Biochemist: The target is a DUF2200 domain-containing protein from Lactobacillales: MKEEVDEIICWLTGYSQTELEYQLQKQVTFEQFFAEAPVPNPSRSLITGVVCGVRVEDIEDNLMKEIRYLDKMIDELAKGKKMEKILRS

The starting antibody Fv, numbered sequentially along each chain, is: VH: DVKLQESGGGLVQPGGSLKLSCAASGFTFDSIDISWVRQTPEKRLEWVAYISLYSGETYYPDTVKGRFTISRDNAKNTLYLQMNSLKEDTAMYYCARLYRSYGSAYRLDVWGAGTTVTVSS VL: DIQMTQSPSSLSASLGGKVTITCKASQDIERDVAWYQHKPGKGPRLLIHYANRLQPGIPSRFSGSGSGRDYSFSISNLEPEDIATYYCLQEYDPLTFGGGTKLEIK

The two are predicted to dock like this:
């Protein structure tokens, strides 16, 4: 669902809904998108597990780690996990 | 139209090398993970290489680790598999993309038709 | 590595009938299983993902079920075009295919 996906992205990056829509309208790269994130959520480091064949906590490249945090959360949403379990605290 | 097209297969001697290509079209290539999977003469399917978006991560099973190198050229929308020290590697080689979309589970959804590699003395 | 034990290795069935293929994982894979159809000269075709979700464009006579370590895939109302080899794939950690099932229509 688009609203839940946007909530996940805003939680992860600190973008407001308006800021998120602006970034998407500009069609920025993943690199630019995460570099311009106003307040990366410190609780994102609690995201662990496998997505796309890769264990998230093992990733060292900063950009790739941010992308995989997002991928993990979106995959969890698609598989029916509750939002309160997806948004780590 | 999402499409993957492999090329570069052929006959090679044991110990030889070969480089496969996979041309992609119809999707944003640099934001997609892609894999090489092979089918052996015994009809078994085996994953042989995986590369993440932006060429950030590569993964290989032990059977090919150290011998195979996956890479991508995002400007050309092309995936490569460099295969060295060939031995029991005769197979049909496929590239396959990992589908990712908002609100949808990821999966290997689009595969090419394959290119044949034969290792024989 | 997670092993996927696929059964049977081959089977023969009549047009209009129903067949069921199973895959057993060596550990709980949390429904991260996909089913593929493979015909000579073509790439594998994704039929089912996440155990029971039908890929868009795939006829509803294909179905999947299961949880934990035990998964099943069925084809009902068999048609001549269903002659193929079928594979399960676990995507839980990282990727392992079952040994395949060759389906023949008698």
């Amino acid at each position: 669902m688009k609203e839940e996906v946007d909530e996940i992205i805003c939680w992860l990056t600190g973008y407001s809904q308006t800021e998120l829509e602006y970034q998407l309208q500009k069609q920025v790269t993943f690199e630019q998108f995460f570099a311009e994130a106003p307040v990366p959520n410190p609780s994102r480091s609690l995201i662990t597990g496998v997505v796309c064949g890769v264990r998230v906590e093992d990733i060292e490249d900063n950009l790739m780690k941010e992308i995989r945090y997002l991928d993990k959360m979106i995959d969890e949403l698609a598989k029916g996990k509750k939002m309160e379990k997806i948004l780590r605290s | 139209d999402v499409k993957l097209q492999e090329s570069g297969g052929g006959l090679v001697q044991p110990g030889g090398s070969l480089k496969l290509s996979c041309a992609a079209s119809g999707f944003t290539f640099d934001s997609i993970d892609i894999s090489w999977v092979r089918q052996t003469p015994e009809k078994r399917l085996e994953w042989v290489a995986y590369i993440s978006l932006y060429s950030g991560e590569t993964y290989y099973p032990d059977t090919v680790k150290g011998r195979f190198t996956i890479s991508r050229d995002n400007a050309k929308n092309t995936l490569y598999l460099q295969m060295n020290s060939l031995k029991e590697d005769t197979a049909m080689y496929y590239c396959a993309r990992l589908y990712r979309s908002y609100g949808s589970a990821y999966r290997l959804d689009v595969w090419g038709a394959g290119t044949t590699v034969t290792v024989s003395s | 590595d997670i092993q996927m034990t696929q059964s049977p290795s081959s089977l023969s069935a009549s047009l209009g009938g129903k067949v069921t293929i199973t895959c057993k994982a060596s550990q709980d894979i949390e429904r991260d299983v996909a089913w593929y159809q493979h015909k000579p000269g073509k790439g594998p075709r994704l039929l089912i993902h996440y155990a029971n979700r039908l890929q868009p464009g795939i006829p509803s006579r294909f179905s999947g079920s299961g949880s934990g370590r035990d998964y099943s895939f069925s084809i009902s109302n068999l048609e001549p075009e269903d002659i193929a080899t079928y594979y399960c794939l676990q995507e839980y950690d990282p990727l392992t295919f079952g040994g395949g099932t060759k389906l023949e229509i008698k």

Structural biologist: Nothing here is measured; structures and outcomes alike are computed predictions.

Biochemist: Do VH S52A and R100L push predicted affinity up or down?

Structural biologist: Down. VH S52 in CDR-H2 rests against target M64, and VH R100 in CDR-H3 forms a salt bridge with target D71. Leucine cannot pair with that acid, which may matter, but the variant has no reliable placement to inspect.

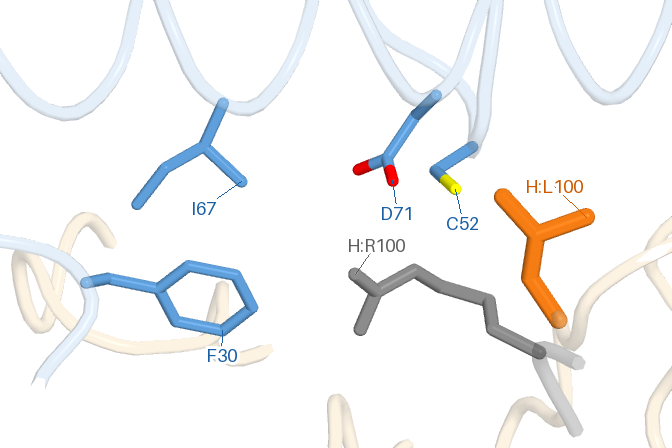
VH R100L near target D71 and I67, with old side chains gray, new ones orange and target residues blue. The close-ups each come from a single predicted structure, whose polar contacts are dashed; the description keeps to bonds found in a majority of the models.

Biochemist: Summarise the predicted consequence of VH Y50F, E57W and A105Q.

Structural biologist: Essentially unaltered binding. VH F50 lacks the hydroxyl, and the hydrogen bond to the target C52 backbone goes. VH position 57 trades target I59 for V54, which VH Y59 releases, while VH Q105 meets target A78. Gains and losses may cancel.

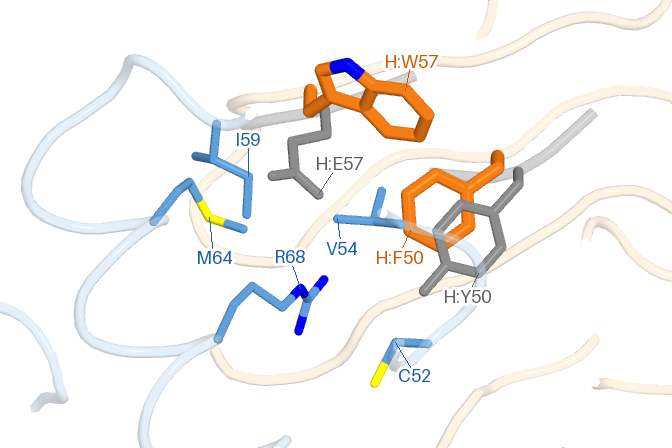
VH Y50F and E57W near target C52, V54 and I59.

Biochemist: After VH S52E and R100F with VL Y50R, is the binder expected to attach better?

Structural biologist: No, less well, and its position is uncertain. The partner of target D71 disappears again, an acid replaces the serine beside target M64, and arginine replaces the ring against target K79, possibly repelling that lysine.

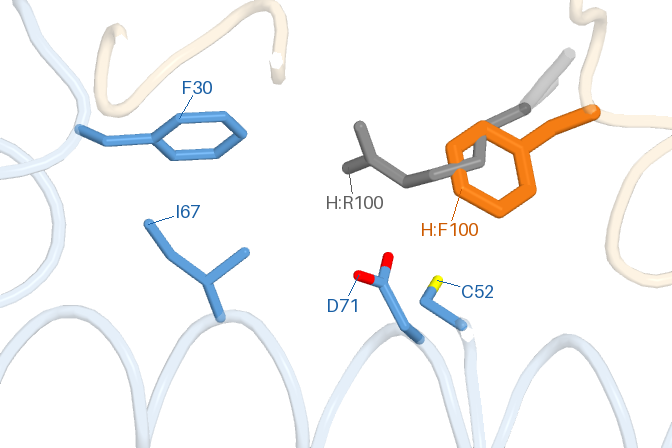
VH R100F near target D71 and I67.

Biochemist: Would VH S31Y and Y106M be a step backward?

Structural biologist: More like standing still, in the model. VH Y31 leans on target F30, which serine only grazes. VH M106 keeps target V51 and D75 and exchanges C52 for D71, apparently without net benefit.

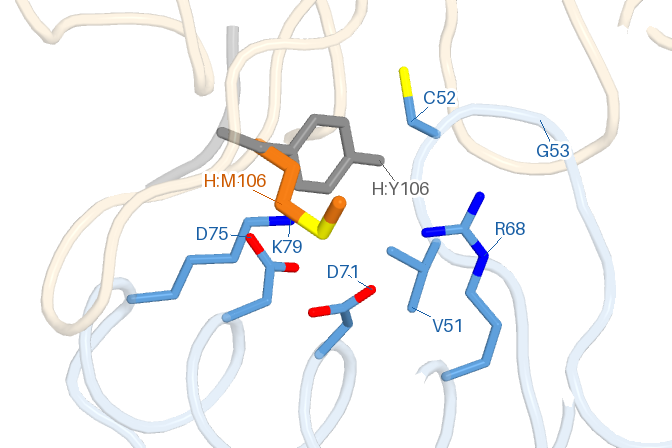
VH Y106M near target V51, C52, D71 and D75.

Biochemist: Do VH D33E, Y50S and E57V weaken the interaction?

Structural biologist: Yes, it is predicted to weaken, with no dependable binding geometry. In the template, VH D33 pairs with target R68, VH Y50 covers target C52, and VH E57 touches target I59. The acid survives, so losing the ring is a plausible, unisolated cause.

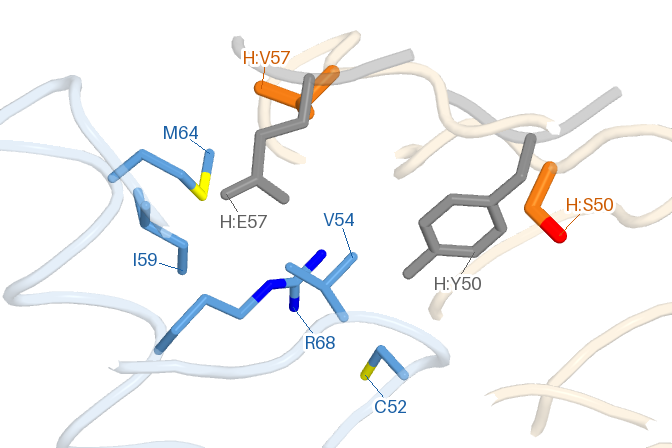
VH Y50S and E57V near target C52, V54 and I59.

Biochemist: Which way do VH D33E and L98W move affinity?

Structural biologist: Sharply up, by prediction, making this the template. The longer VH E33 in CDR-H1 keeps the target R68 salt bridge and reaches C52, where VH W98 offers a broader surface than leucine. VH Y50 switches its hydrogen bond from target C52 to R68. A snugger fit around the cysteine may explain the gain, though neither change is tested alone.

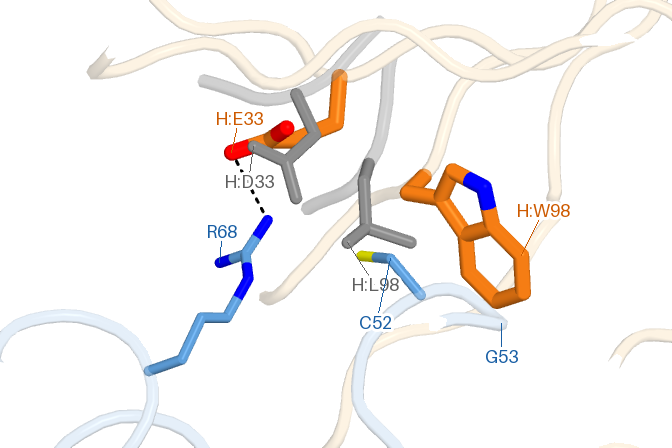
VH D33E and L98W near target C52, G53 and R68.

Biochemist: Summarise what VH S55L and Y102V do.

Structural biologist: Predicted binding stays about level. VH L55 adds target L63 to the serine's M64 contact, while the shorter VH V102 lets go of target K2, perhaps offsetting it.

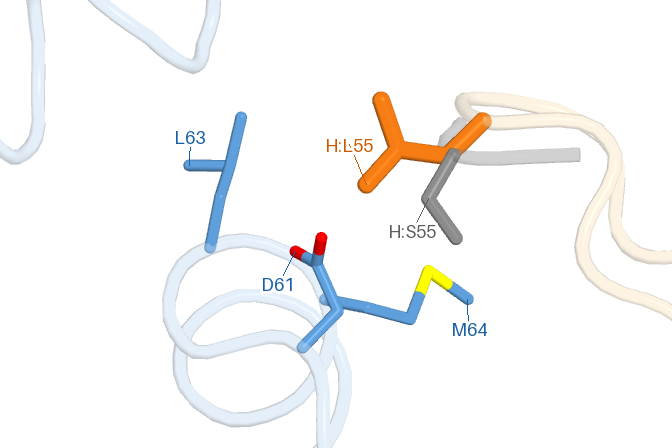
VH S55L near target D61, L63 and M64.

Biochemist: Does the binder attach better after VH E57Y with VL Y92H and D93S?

Structural biologist: Yes, the model says so, and this becomes the template. VH E57 hydrogen-bonds to the target D61 backbone but sits near its negative charge; tyrosine instead lies against hydrophobic target V54 and I59. In CDR-L3, VL S93 gives up the target R55 salt bridge for contact with V50 and a hydrogen bond to the G53 backbone. VL position 92 stays peripheral. Uncharged side chains may suit these target loops better.

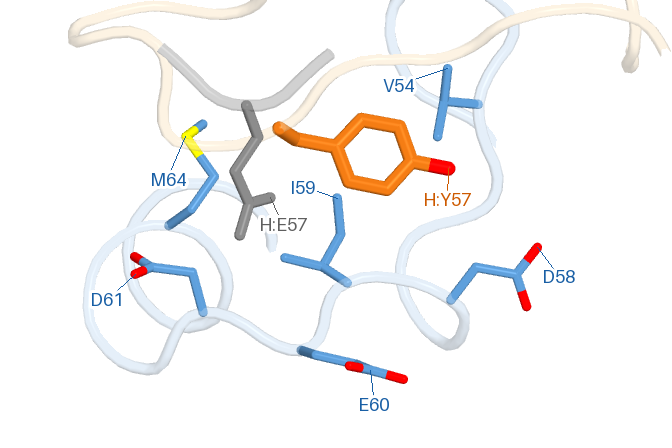
VH E57Y near target V54, I59 and D61.

Biochemist: Would VH Y102V and A105P with VL S93G set us back?

Structural biologist: No, the prediction hardly moves. VH V102 loses target K2 and V5, and VL G93 loses the target G53 hydrogen bond. However, VH P105 settles against target K79, which alanine only brushes, and VH contacts with target M64 and V54 grow.

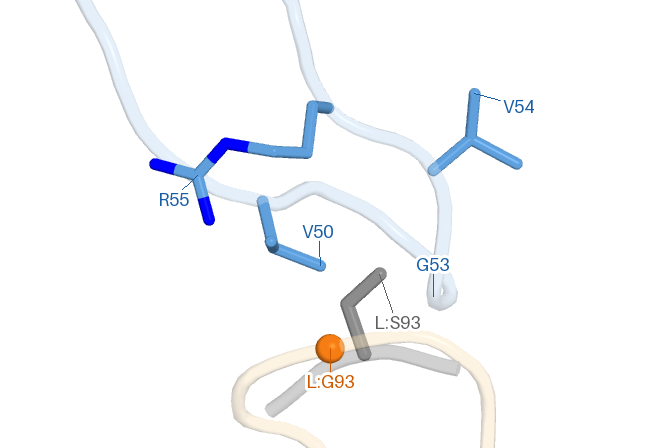
VL S93G near target V50 and G53.

Biochemist: Do VH S52N and Y54N with VL P94A weaken the interaction?

Structural biologist: Yes, greatly, as modelled. VH N52 still meets target M64, but small, polar VH N54 abandons the hydrophobic target F30 and I67. VL position 94 remains marginal, yet neighbouring VL S93 loses its grip. Either loss could contribute.

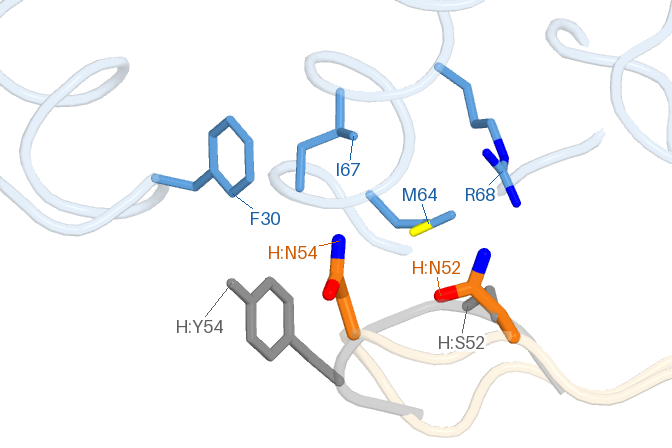
VH S52N and Y54N near target F30, M64 and I67.

Biochemist: Do VH E33D and W98F send affinity up or down?

Structural biologist: Far down, the model predicts. The target R68 salt bridge and C52 contact both persist, so the contacts don't explain it. Both side chains shrink, which hints that reach and bulk matter here.

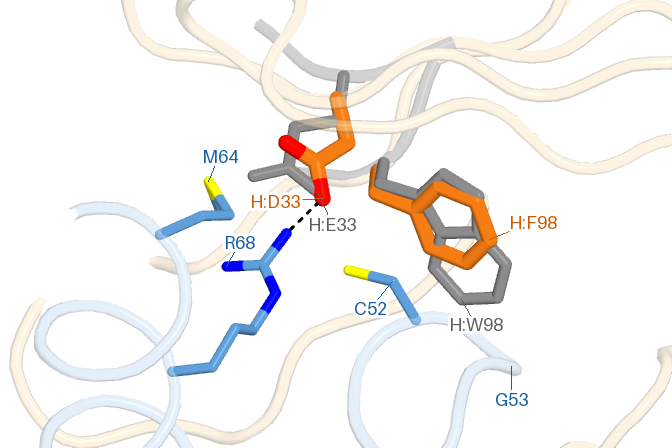
VH E33D and W98F near target C52 and R68.

Biochemist: Summarise the effect of VH Y102V with VL S93G.

Structural biologist: Reduced predicted binding. Contacts with target K2, V5, V50 and G53 fade again, although VH R100 gains a salt bridge to target D75. The same pair is neutral alongside VH A105P, suggesting that the proline compensates, perhaps through target K79.

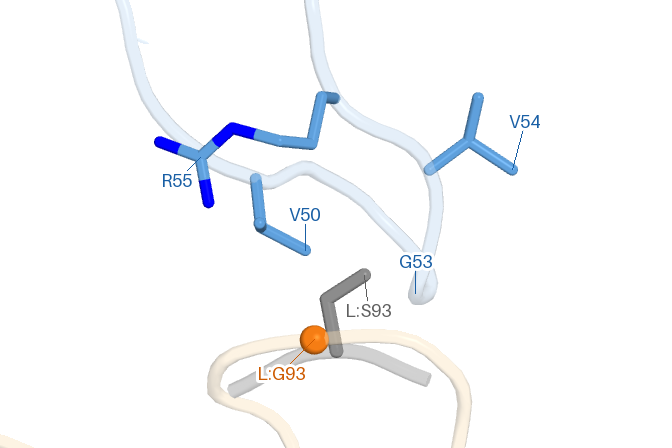
VL S93G near target V50, G53 and R55.

Biochemist: After VH E33R and S104R with VL S93Y, does it attach better?

Structural biologist: No, far less well by prediction, with no trustworthy placement. VH R33 would put a positive charge beside target R68, a likely culprit. The other changes add bulk near target I74 and A78 and in place of the serine bonded to target G53, so blame may be shared.

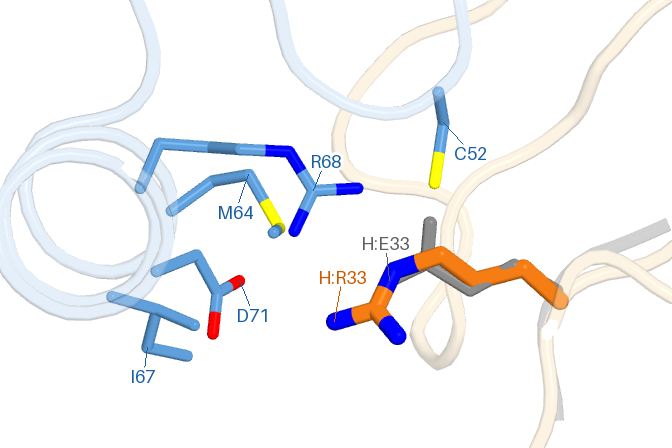
VH E33R near target R68 and D71, laid onto the template's pose.

Biochemist: Would VH G56S with VL R53P be a step backward?

Structural biologist: Neither backward nor forward, as computed. VH S56 reaches target D61, while VL P53 in CDR-L2 forfeits the arginine's hydrogen bond to the target A78 backbone. That bond seems dispensable, or compensated here.

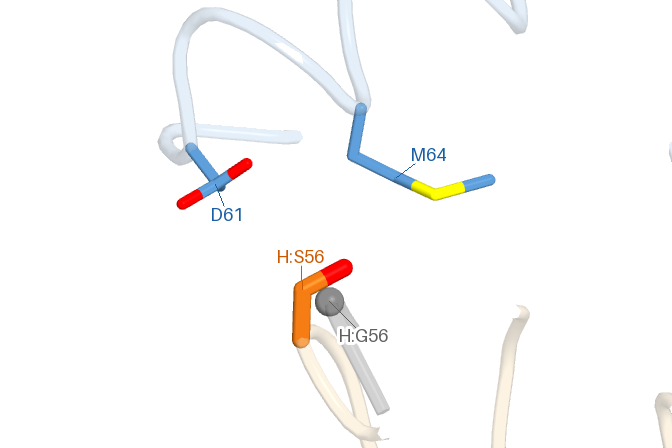
VH G56S near target D61 and M64.

Biochemist: Do VL R53N and L95I weaken the interaction?

Structural biologist: Yes, in the prediction. The target A78 bond goes again, but the previous trial tolerates that. VL position 95 only skims target G53 either way, yet VL S93 loses target V50 and G53, so a disturbed CDR-L3 may be responsible.

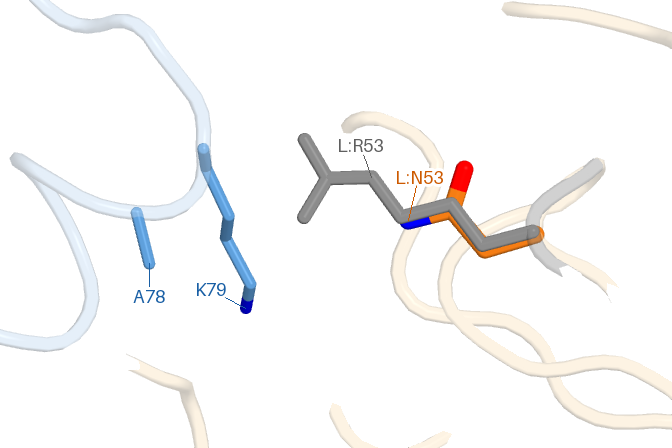
VL R53N near target A78 and K79.

Biochemist: Which design comes out best?

Structural biologist: The one carrying VH D33E, E57Y and L98W with VL Y92H and D93S. Its predicted binding is far better than the start's, with moderate confidence in the interface: VH: DVKLQESGGGLVQPGGSLKLSCAASGFTFDSIEISWVRQTPEKRLEWVAYISLYSGYTYYPDTVKGRFTISRDNAKNTLYLQMNSLKEDTAMYYCARWYRSYGSAYRLDVWGAGTTVTVSS VL: DIQMTQSPSSLSASLGGKVTITCKASQDIERDVAWYQHKPGKGPRLLIHYANRLQPGIPSRFSGSGSGRDYSFSISNLEPEDIATYYCLQEHSPLTFGGGTKLEIK

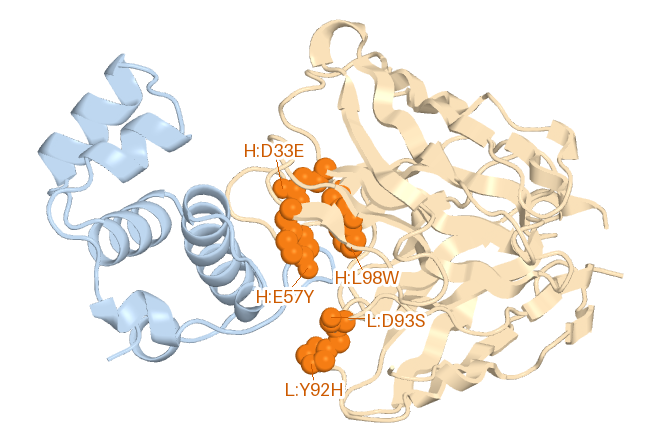
The final complex, target pale blue and binder pale orange, with changed side chains as orange spheres.

Biochemist: What does this target want from a binder?

Structural biologist: The predictions favor glutamate at VH 33 facing target R68, together with tryptophan at VH 98 against target C52. They favor tyrosines at VH 50, 54 and 57, covering target C52, F30 and I67, and V54 and I59, plus a small hydrogen-bonding serine at VL 93 beside target G53. Salt bridges from VH R100 to target D71 and VL D32 to target K79 complete the arrangement.

Judging from combined changes, avoid a positive charge at VH 33, shrinking VH 33 and 98 together, small polar residues at VH 50 or 54, hydrophobic replacements at VH 100, and changes that dislodge VL S93.